A minibinder against a DUF6678 family protein

The starting design was an 86-residue helical minibinder that laid its first two helices against a DUF6678 family protein from the Rhizobium/Agrobacterium group. All structures and changes in binding described here were computed, not measured.

Target sequence: MFYIGGINDDLRTEIHNALTERGLTSHMNDTKWYKLCTAIYEEMPFPPSYWHKDVLDDAEEPEDPQSVGSSYGDWARTPEASLGLHIEWLKVDPRYAHHRGQLIPPRIEDCSAQFRDILIRLNIPFTEEEHLFVIHGHSVGVELPRHVKTPA

Starting design: MDVYLIRWKLEKLIMKDFGDLAIFYNIAERLDEIEKEAIEKGEDPDLASAKEIYKYFESMKSKVSEELLEEYNKHLNILKEFIESN

Computed backbone of the complex, before any changes:
Amino acid sequence: MFYIGGINDDLRTEIHNALTERGLTSHMNDTKWYKLCTAIYEEMPFPPSYWHKDVLDDAEEPEDPQSVGSSYGDWARTPEASLGLHIEWLKVDPRYAHHRGQLIPPRIEDCSAQFRDILIRLNIPFTEEEHLFVIHGHSVGVELPRHVKTPA
Amino acid sequence: MDVYLIRWKLEKLIMKDFGDLAIFYNIAERLDEIEKEAIEKGEDPDLASAKEIYKYFESMKSKVSEELLEEYNKHLNILKEFIESN
């Protein structure tokens, strides 16, 4: 759930209290989220589908991102109103299904390599689970950044 | 035709002139509301979105640099044809 109108001081305090109570370590800040969103707009040929969990929210995940474009907060943002402090984790599917008619399977454009390169360049820690990238704004414990390196 | 992908292409063209993602937040919020309303009324949310996207980006046309305007209008015409066909 996005917090329309930004995160006020009371909500920010509530988020910090929840982080402390749950023992969560922060891996993202508003600057890194903004840089990620900017890089997505500059470099990706389509907006990756994503869904997220907020720190204060126990709501279930949204529907499968592959069946719908990014309907939960676009990669466009204000500093106060989109991906930011309130995000516990973000799951991103960097694939796009191009429909070719109802009798033909869609063509899958997979931009995982481009998305991964963005994350590594921005020093954003992530894990890959099946076809999804998981970015933790906050998590339990300290985890080293996961990087994909290709020998020269 | 994918309404969301056309919106993305229009946004990328304007982004080249503005360089700040904040300008798109209001349209994203409005589209969420419009899609929700269409679903509640049993109407096609893609058509409702296409109409709002067309209205918004047509109004922004005067802010698009001349060198990008041909591609911008190409995407607008795709939306217009979709709207007129439904």
């Amino acid at each position: 759930m996005f917090y329309i109108g930004g995160i006020n001081d009371d909500l920010r305090t509530e988020i910090h209290n929840a982080l402390t109570e749950r023992g969560l370590t922060s891996h993202m800040n508003d600057t890194k989220w903004y840089k990620l969103c900017t890089a997505i707009y500059e470099e990706m040929p389509f907006p990756p589908s994503y869904w997220h969990k907020d720190v204060l929210d126990d709501a279930e995940e949204p529907e499968d991102p592959q069946s719908v474009g990014s309907s939960y907060g676009d990669w466009a943002r204000t500093p106060e109103a989109s991906l930011g402090l309130h995000i516990e984790w973000l799951k991103v599917d960097p694939r796009y299904a191009h429909h070719r008619g109802q009798l033909i399977p869609p063509r899958i454009e997979d931009c995982s390599a481009q998305f991964r390169d963005i994350l590594i360049r921005l020093n954003i820690p992530f894990t890959e689970e099946e076809h999804l990238f998981v970015i933790h704004g906050h998590s339990v414990g300290v985890e080293l950044p996961r990087h994909v390196k290709t020998p020269a | 035709m994918d309404v969301y992908l056309i919106r993305w292409k229009l946004e990328k063209l304007i982004m080249k002139d503005f360089g700040d993602l904040a300008i798109f937040y209001n349209i994203a919020e409005r589209l969420d509301e419009i899609e929700k309303e269409a679903i509640e009324k049993g109407e096609d949310p893609d058509l409702a979105s296409a109409k709002e996207i067309y209205k918004y980006f047509e109004s922004m046309k005067s802010k698009v640099s001349e060198e990008l305007l041909e591609e911008y209008n190409k995407h607008l015409n795709i939306l217009k044809e979709f709207i007129e066909s439904n």

On the binder's first helix, Trp8 sat among target Ile40, Tyr41, Phe46 and Pro47, with Leu5 alongside on target Phe46 and Tyr96. Binder Glu11 and Lys12 hydrogen-bonded around target Tyr41, which Leu21 and Phe24 also reached from the binder's second helix. Each trial mutated the best binder so far, called the template.

Trial 1. Lys12 to Gln with Phe24 to Leu raised predicted affinity, and this variant became the template. Gln12 kept the hydrogen bonds to the backbone of target Tyr41 and Met44, and Leu24 stayed against that tyrosine. Binder Tyr4 now touched target Tyr72, and Trp8 gained a hydrogen bond to the target's Met44 backbone. The helix may have seated better, though neither mutation can be credited alone.

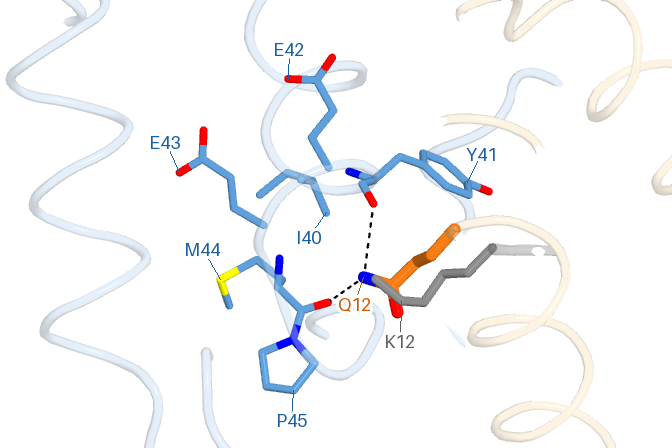
Lys12 to Gln near target Tyr41 and Met44, with the old side chain gray, the new one orange and target residues blue. Each close-up shows one of several predicted models, with close polar atoms joined by dashes; the description keeps to bonds found in a majority of the models.

Trial 2. Leu5 to Met made binding less likely, by the model. Methionine kept target Phe46 but exchanged target Tyr96 for Tyr72, and binder Asp2 lost its hydrogen bond to Tyr96. Although Trp8 gained contacts, branched leucine seemed to hold this end of the helix better.

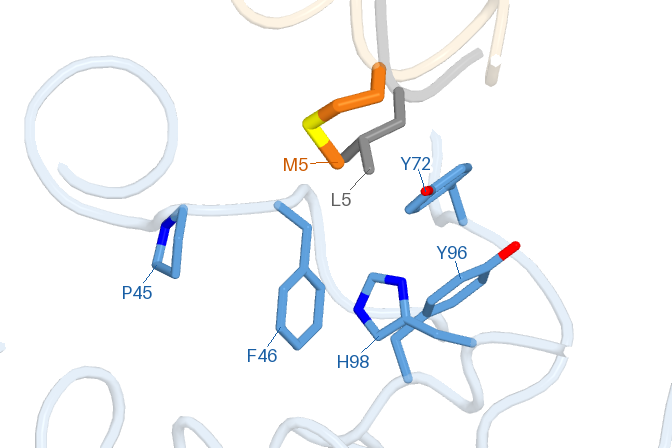
Leu5 to Met among target Phe46, Tyr72 and Tyr96.

Trial 3. Trp8 to Met, Leu21 to Gln and Glu29 to Trp sharply lowered predicted affinity. The binder could no longer be placed reliably. Glu29 had made no lasting contact, so suspicion fell on the loss of Trp8's ring and of Leu21's nonpolar surface against target Tyr34, Cys37, Thr38 and Tyr41.

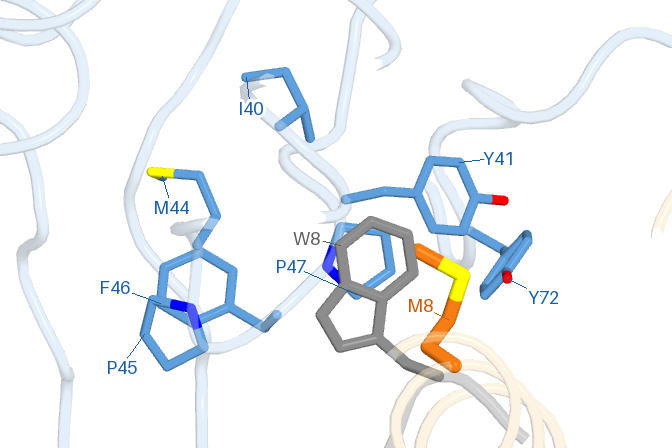
Trp8 to Met, overlaid on the template's pose, near target Tyr41, Phe46 and Pro47.

Trial 4. Arg7 to Gly left the design far less likely to bind, by the model, with no dependable docking. Arg7 had lain against target Tyr72. Glycine removed that side chain and probably also loosened the first helix.

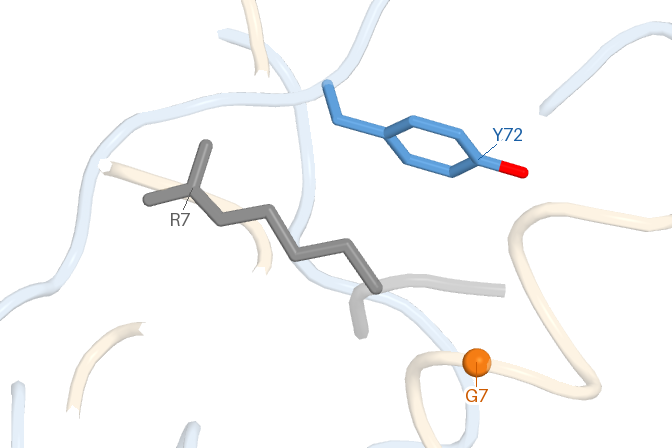
Arg7 to Gly beside target Tyr72.

Trial 5. With Leu5 to Val, Lys9 to Met and Tyr25 to His, predicted affinity was much lower and the binding mode uncertain. In the template, Leu5 had covered target Phe46 and Tyr96, Lys9 had hydrogen-bonded to the target's Pro45 backbone, and Tyr25 had rested on target Arg77. Disturbing any of these could have contributed.

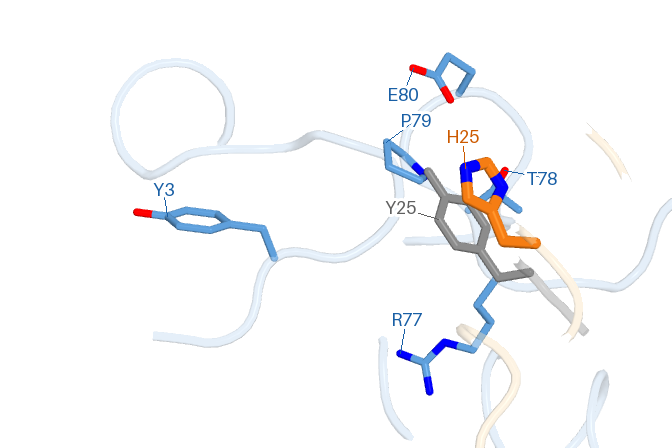
Tyr25 to His near target Arg77, Thr78 and Pro79.

Trial 6. Leu5 to Glu, Gln12 to Phe and Glu29 to Leu cut predicted affinity steeply. No convincing complex emerged. Glutamate put a charge where leucine had met aromatic rings, and phenylalanine's side chain could not replace Gln12's hydrogen bonds to the target backbone. Both were plausible causes.

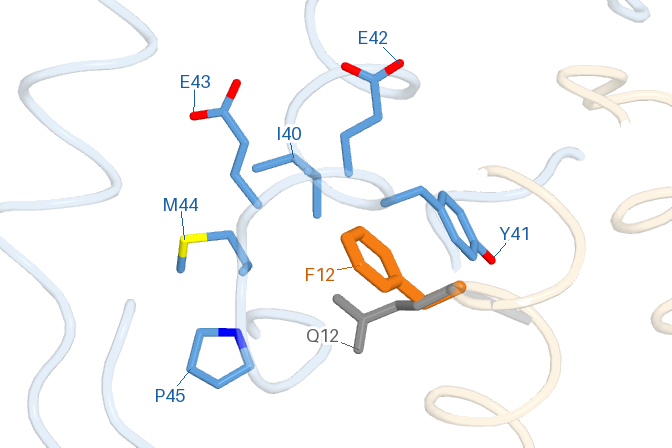
Gln12 to Phe, overlaid on the template's pose, near target Tyr41 and Met44.

Trial 7. Trp8 to Leu made binding far less likely, by the model, and left the binder's position unresolved. Hydrophobicity alone was apparently insufficient here. Leucine lacks both the broad indole that spanned target Ile40, Tyr41, Phe46 and Pro47 and the ring NH that could bond to the target's Met44 backbone.

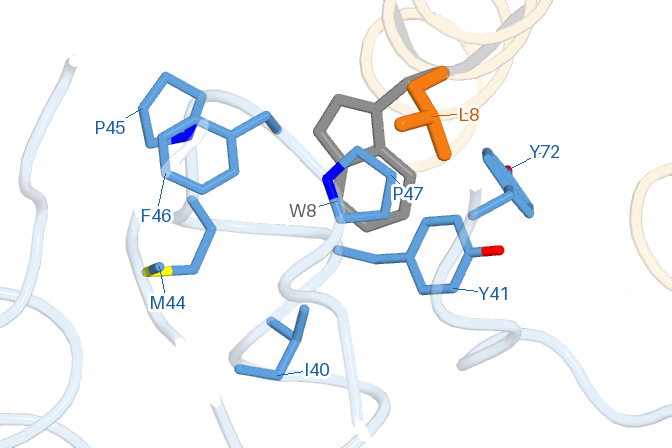
Trp8 to Leu, overlaid on the template's pose, near target Ile40, Met44 and Phe46.

Trial 8. Arg7 to Asp with Lys9 to Arg gave lower predicted affinity. Arg9 kept the backbone hydrogen bond to target Pro45 and added packing there, but Asp7 lost touch with target Tyr72, and Leu21 came off target Cys37. The short, acidic aspartate looked the likelier liability.

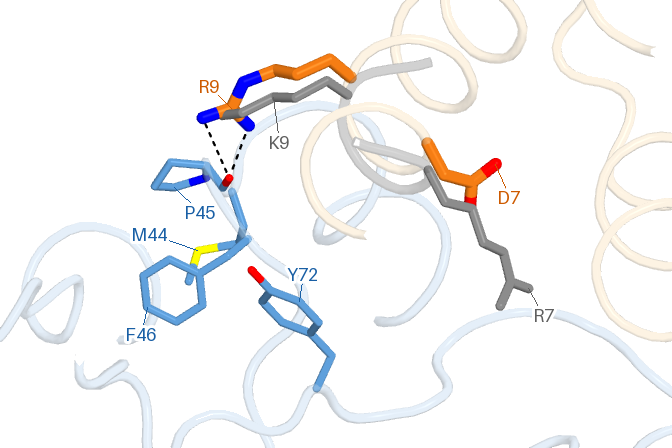
Lys9 to Arg and Arg7 to Asp with target Pro45 and Tyr72.

Trial 9. After Tyr4 to Glu, Gln12 back to Lys and Leu21 to Pro, the model rated binding less likely. Glu4 still met target Tyr72, and Lys12 still bonded to the target's Met44 backbone, although Trp8 no longer did. Pro21 only grazed target Thr78, giving up leucine's seat on the target helix from Tyr34 to Tyr41, which may have been the main cost.

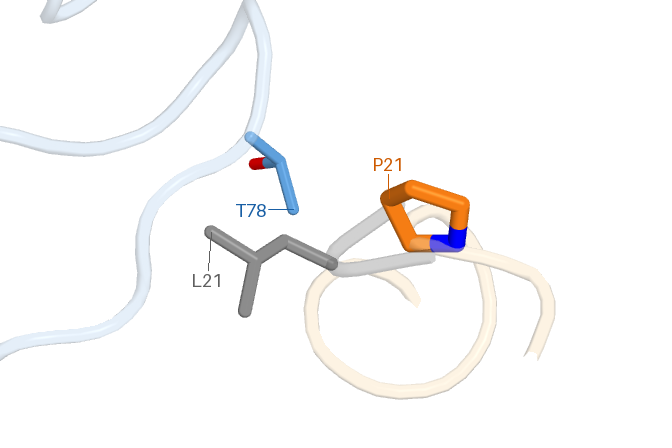
Leu21 to Pro near target Thr78, with the old binder superposed on the new pose.

Trial 10. Tyr4 to Asn with Glu11 to Pro brought a large drop in predicted affinity, and no trustworthy pose remained. Tyr4 had leaned on target Tyr72, while Glu11 had hydrogen-bonded to target Tyr41 and Tyr72. Beyond removing those bonds, a proline within the first helix probably distorted it.

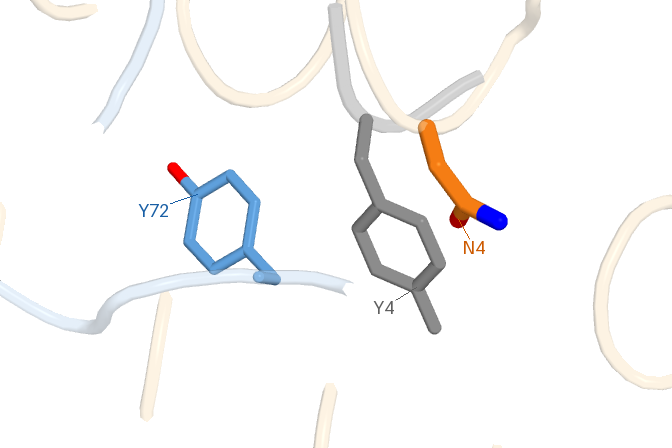
Tyr4 to Asn, overlaid on the template's pose, beside target Tyr72.

Trial 11. Glu11 to Arg and Leu21 to Ala lowered predicted affinity. The binder shifted, and both Arg11 and Arg7 formed salt bridges with target Asp74. These apparently did not make up for Glu11's lost hydrogen bonds and leucine's lost packing, as Ala21 merely brushed target Thr78.

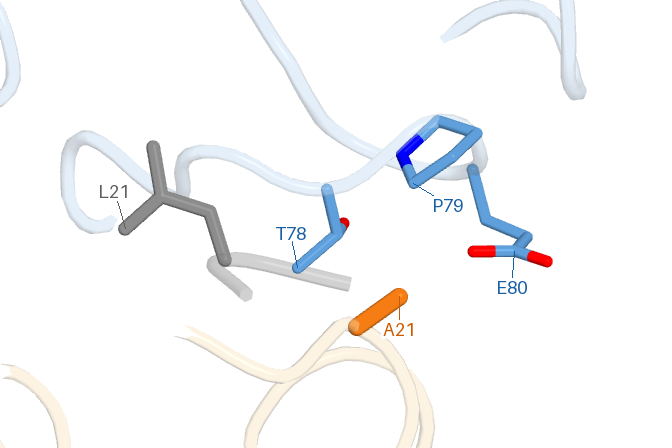
Leu21 to Ala near target Thr78, Pro79 and Glu80, with the old binder superposed on the new pose.

Trial 12. Trp8 to Val gave a design far less likely to bind, by the model, and without a well-defined placement. Valine is smaller still than leucine and less comfortable in a helix, which supported the view that the site by target Phe46 needed the indole.

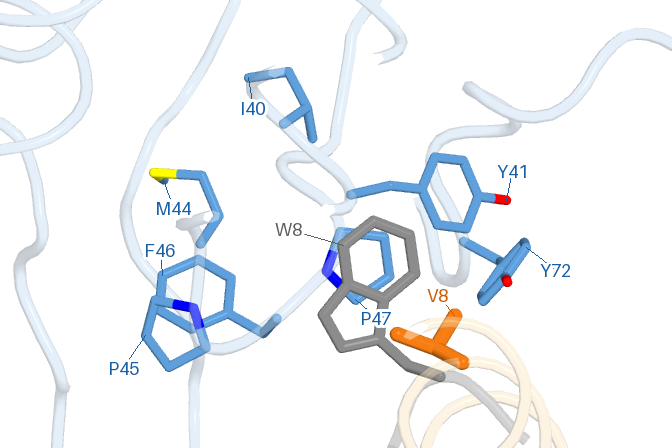
Trp8 to Val, overlaid on the template's pose, near target Tyr41, Phe46 and Pro47.

Trial 13. Met15 to Gln greatly reduced predicted affinity, and the docking became unreliable. Met15 had lain across target Thr38 and Tyr41 from the first helix. Since glutamine is similar in length, its polarity was the probable problem.

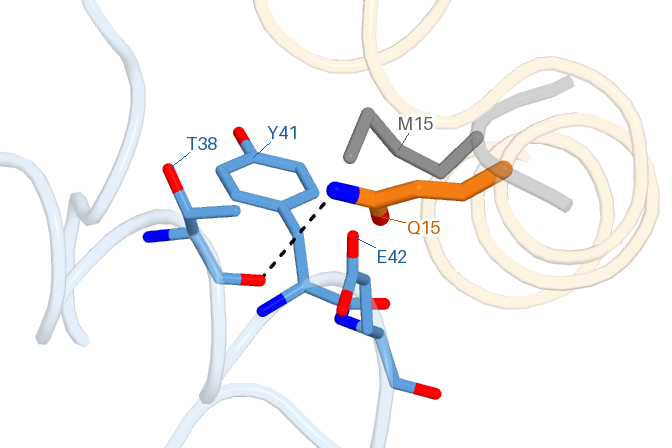
Met15 to Gln near target Thr38, Tyr41 and Glu42.

Trial 14. Ser49 to Phe, on the binder's third helix, made binding more likely, by the model, and was carried into the template. Serine had made no persistent contact, whereas phenylalanine reached target Tyr72, presumably extending the interface with aromatic packing. Binder Glu35 also gained a hydrogen bond to that tyrosine, Leu21's backbone bonded to target Tyr34, and Glu29 met target Thr78.

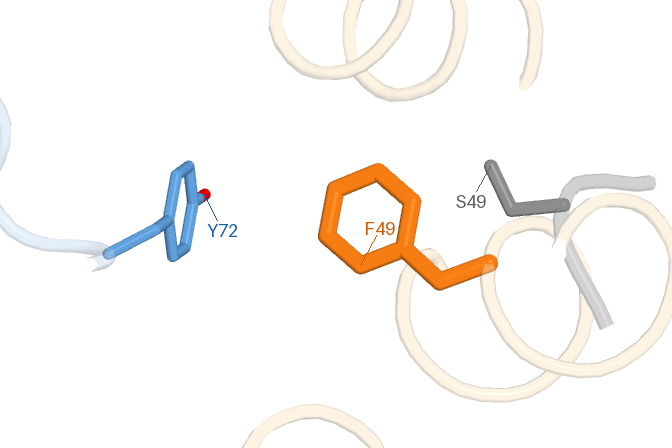
Binder Ser49 to Phe beside target Tyr72.

Trial 15. With Ala22 to Ser and Lys61 to Arg, predicted affinity fell. Ser22, on the second helix, picked up target Phe2, while position 61 on the third stayed out of the interface. The contacts just gained by Leu21, Glu29 and Glu35 disappeared, though it was unclear which mutation was responsible.

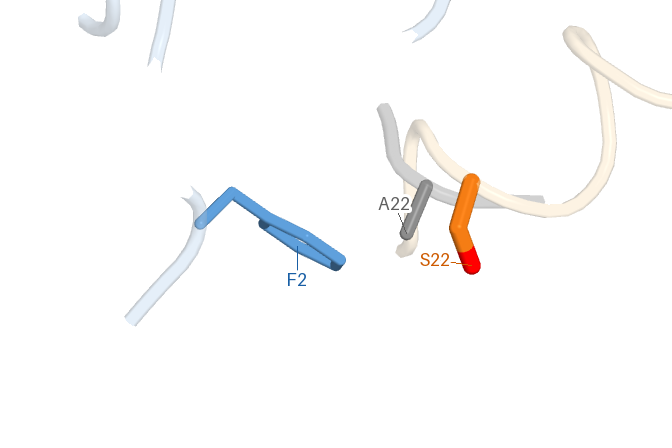
Ala22 to Ser beside target Phe2.

Trial 16. Met15 to Phe left predicted affinity about the same, so the template stood. The ring added target Thr38 and Glu42 to methionine's contact with target Tyr41. Glu11 gained a hydrogen bond to that tyrosine, while Glu29 left target Thr78. Set beside the glutamine result, this suggested that nonpolar character mattered more than extra bulk.

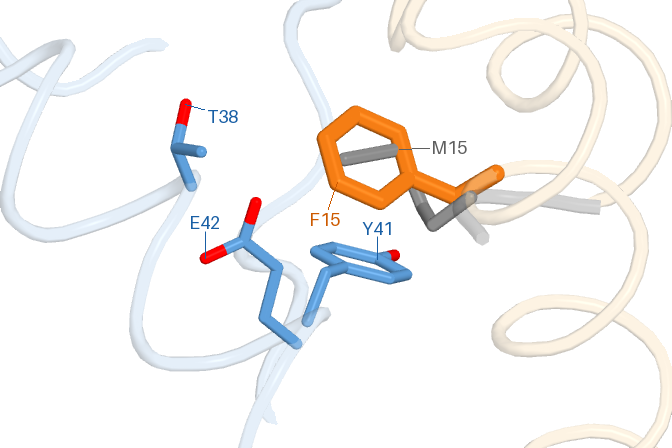
Met15 to Phe near target Thr38, Tyr41 and Glu42.

Trial 17. His75 to Tyr made no appreciable difference to modelled binding and was not kept. Neither side chain, on the binder's fourth helix, steadily engaged the target.

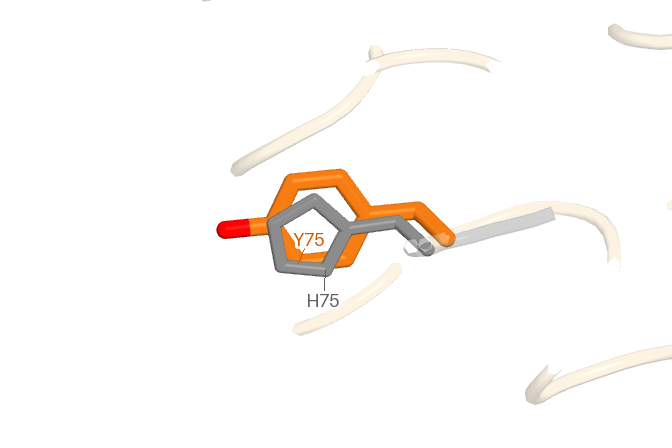
His75 to Tyr, with no target residue near enough to draw.

Trial 18. Tyr4 to Arg, Ala22 to Ser and Ile34 to Val gave higher predicted affinity, and all three entered the template. Arg4 kept target Tyr72, added target Tyr96 and hydrogen-bonded to the backbone of target Pro47 and Ser71. Arg7 gained a salt bridge with target Asp74, while Glu29 lost target Thr78. Binder Ser22 and Val34 made no stable contacts, so Arg4 was the likeliest contributor, although it was not tested alone.

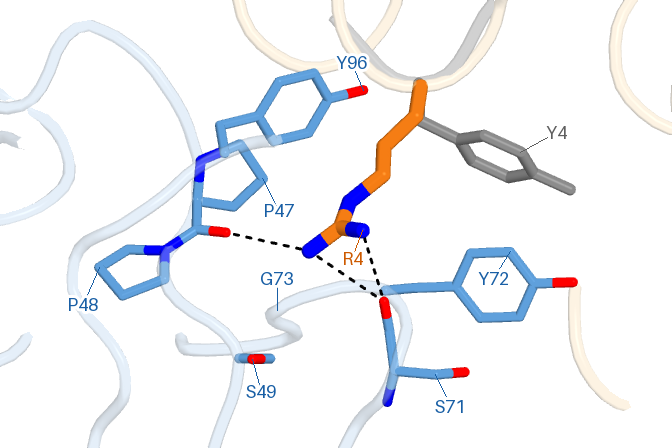
Tyr4 to Arg among target Pro47, Ser71, Tyr72 and Tyr96.

Trial 19. Glu11 to Asp with Met15 to Phe was about as likely to bind as the template, by the model, and was not adopted. Asp11 stayed against target Tyr41 and Phe15 again spread onto target Thr38 and Glu42, while binder Asp32 lost its salt bridge with target Arg77.

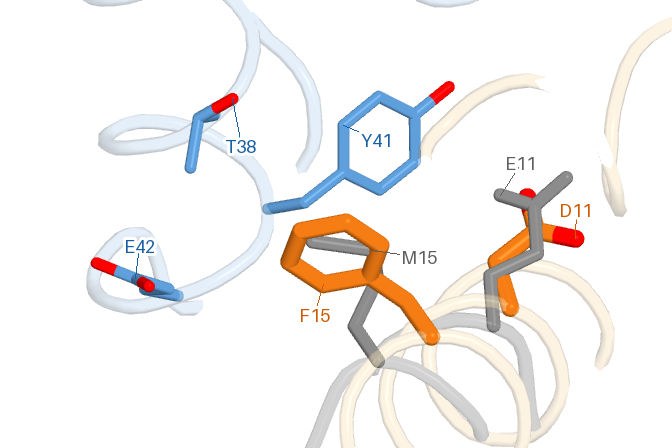
Met15 to Phe and Glu11 to Asp near target Thr38, Tyr41 and Glu42.

The best design came from trial 18, with a confidently modelled interface and far higher predicted affinity than the start. It carried Tyr4 to Arg, Lys12 to Gln, Ala22 to Ser, Phe24 to Leu, Ile34 to Val and Ser49 to Phe.

Final design: MDVRLIRWKLEQLIMKDFGDLSILYNIAERLDEVEKEAIEKGEDPDLAFAKEIYKYFESMKSKVSEELLEEYNKHLNILKEFIESN

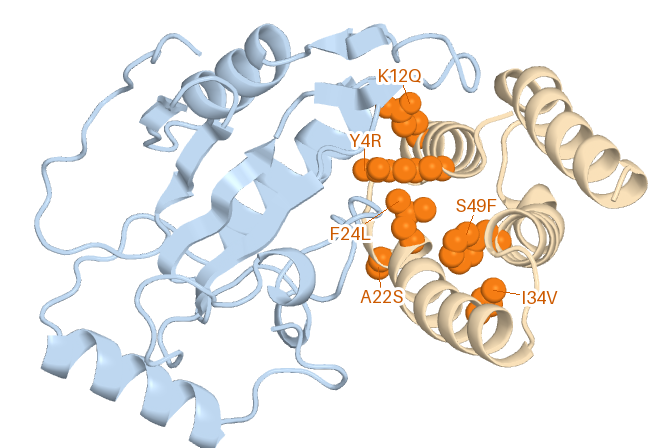
The final complex, with the target pale blue, the binder pale orange and side chains that differ from the start as orange spheres.

Against this target, the predictions favored a nonpolar core around target Tyr41 and Phe46, built from tryptophan at binder position 8, leucines at 5 and 21, and methionine or phenylalanine at 15. They also favored an aromatic ring at binder position 49 to reach target Tyr72. Around that core, the best model used Arg4 and Gln12 to hydrogen-bond to the target backbone, and paired binder Arg7 and Asp32 with target Asp74 and Arg77. The predictions argued against a smaller residue at 8, a polar one at 15, methionine at 5 and glycine at 7. Less certainly, because these came with other mutations, they also disfavored proline at 11 and a small or polar replacement for Leu21.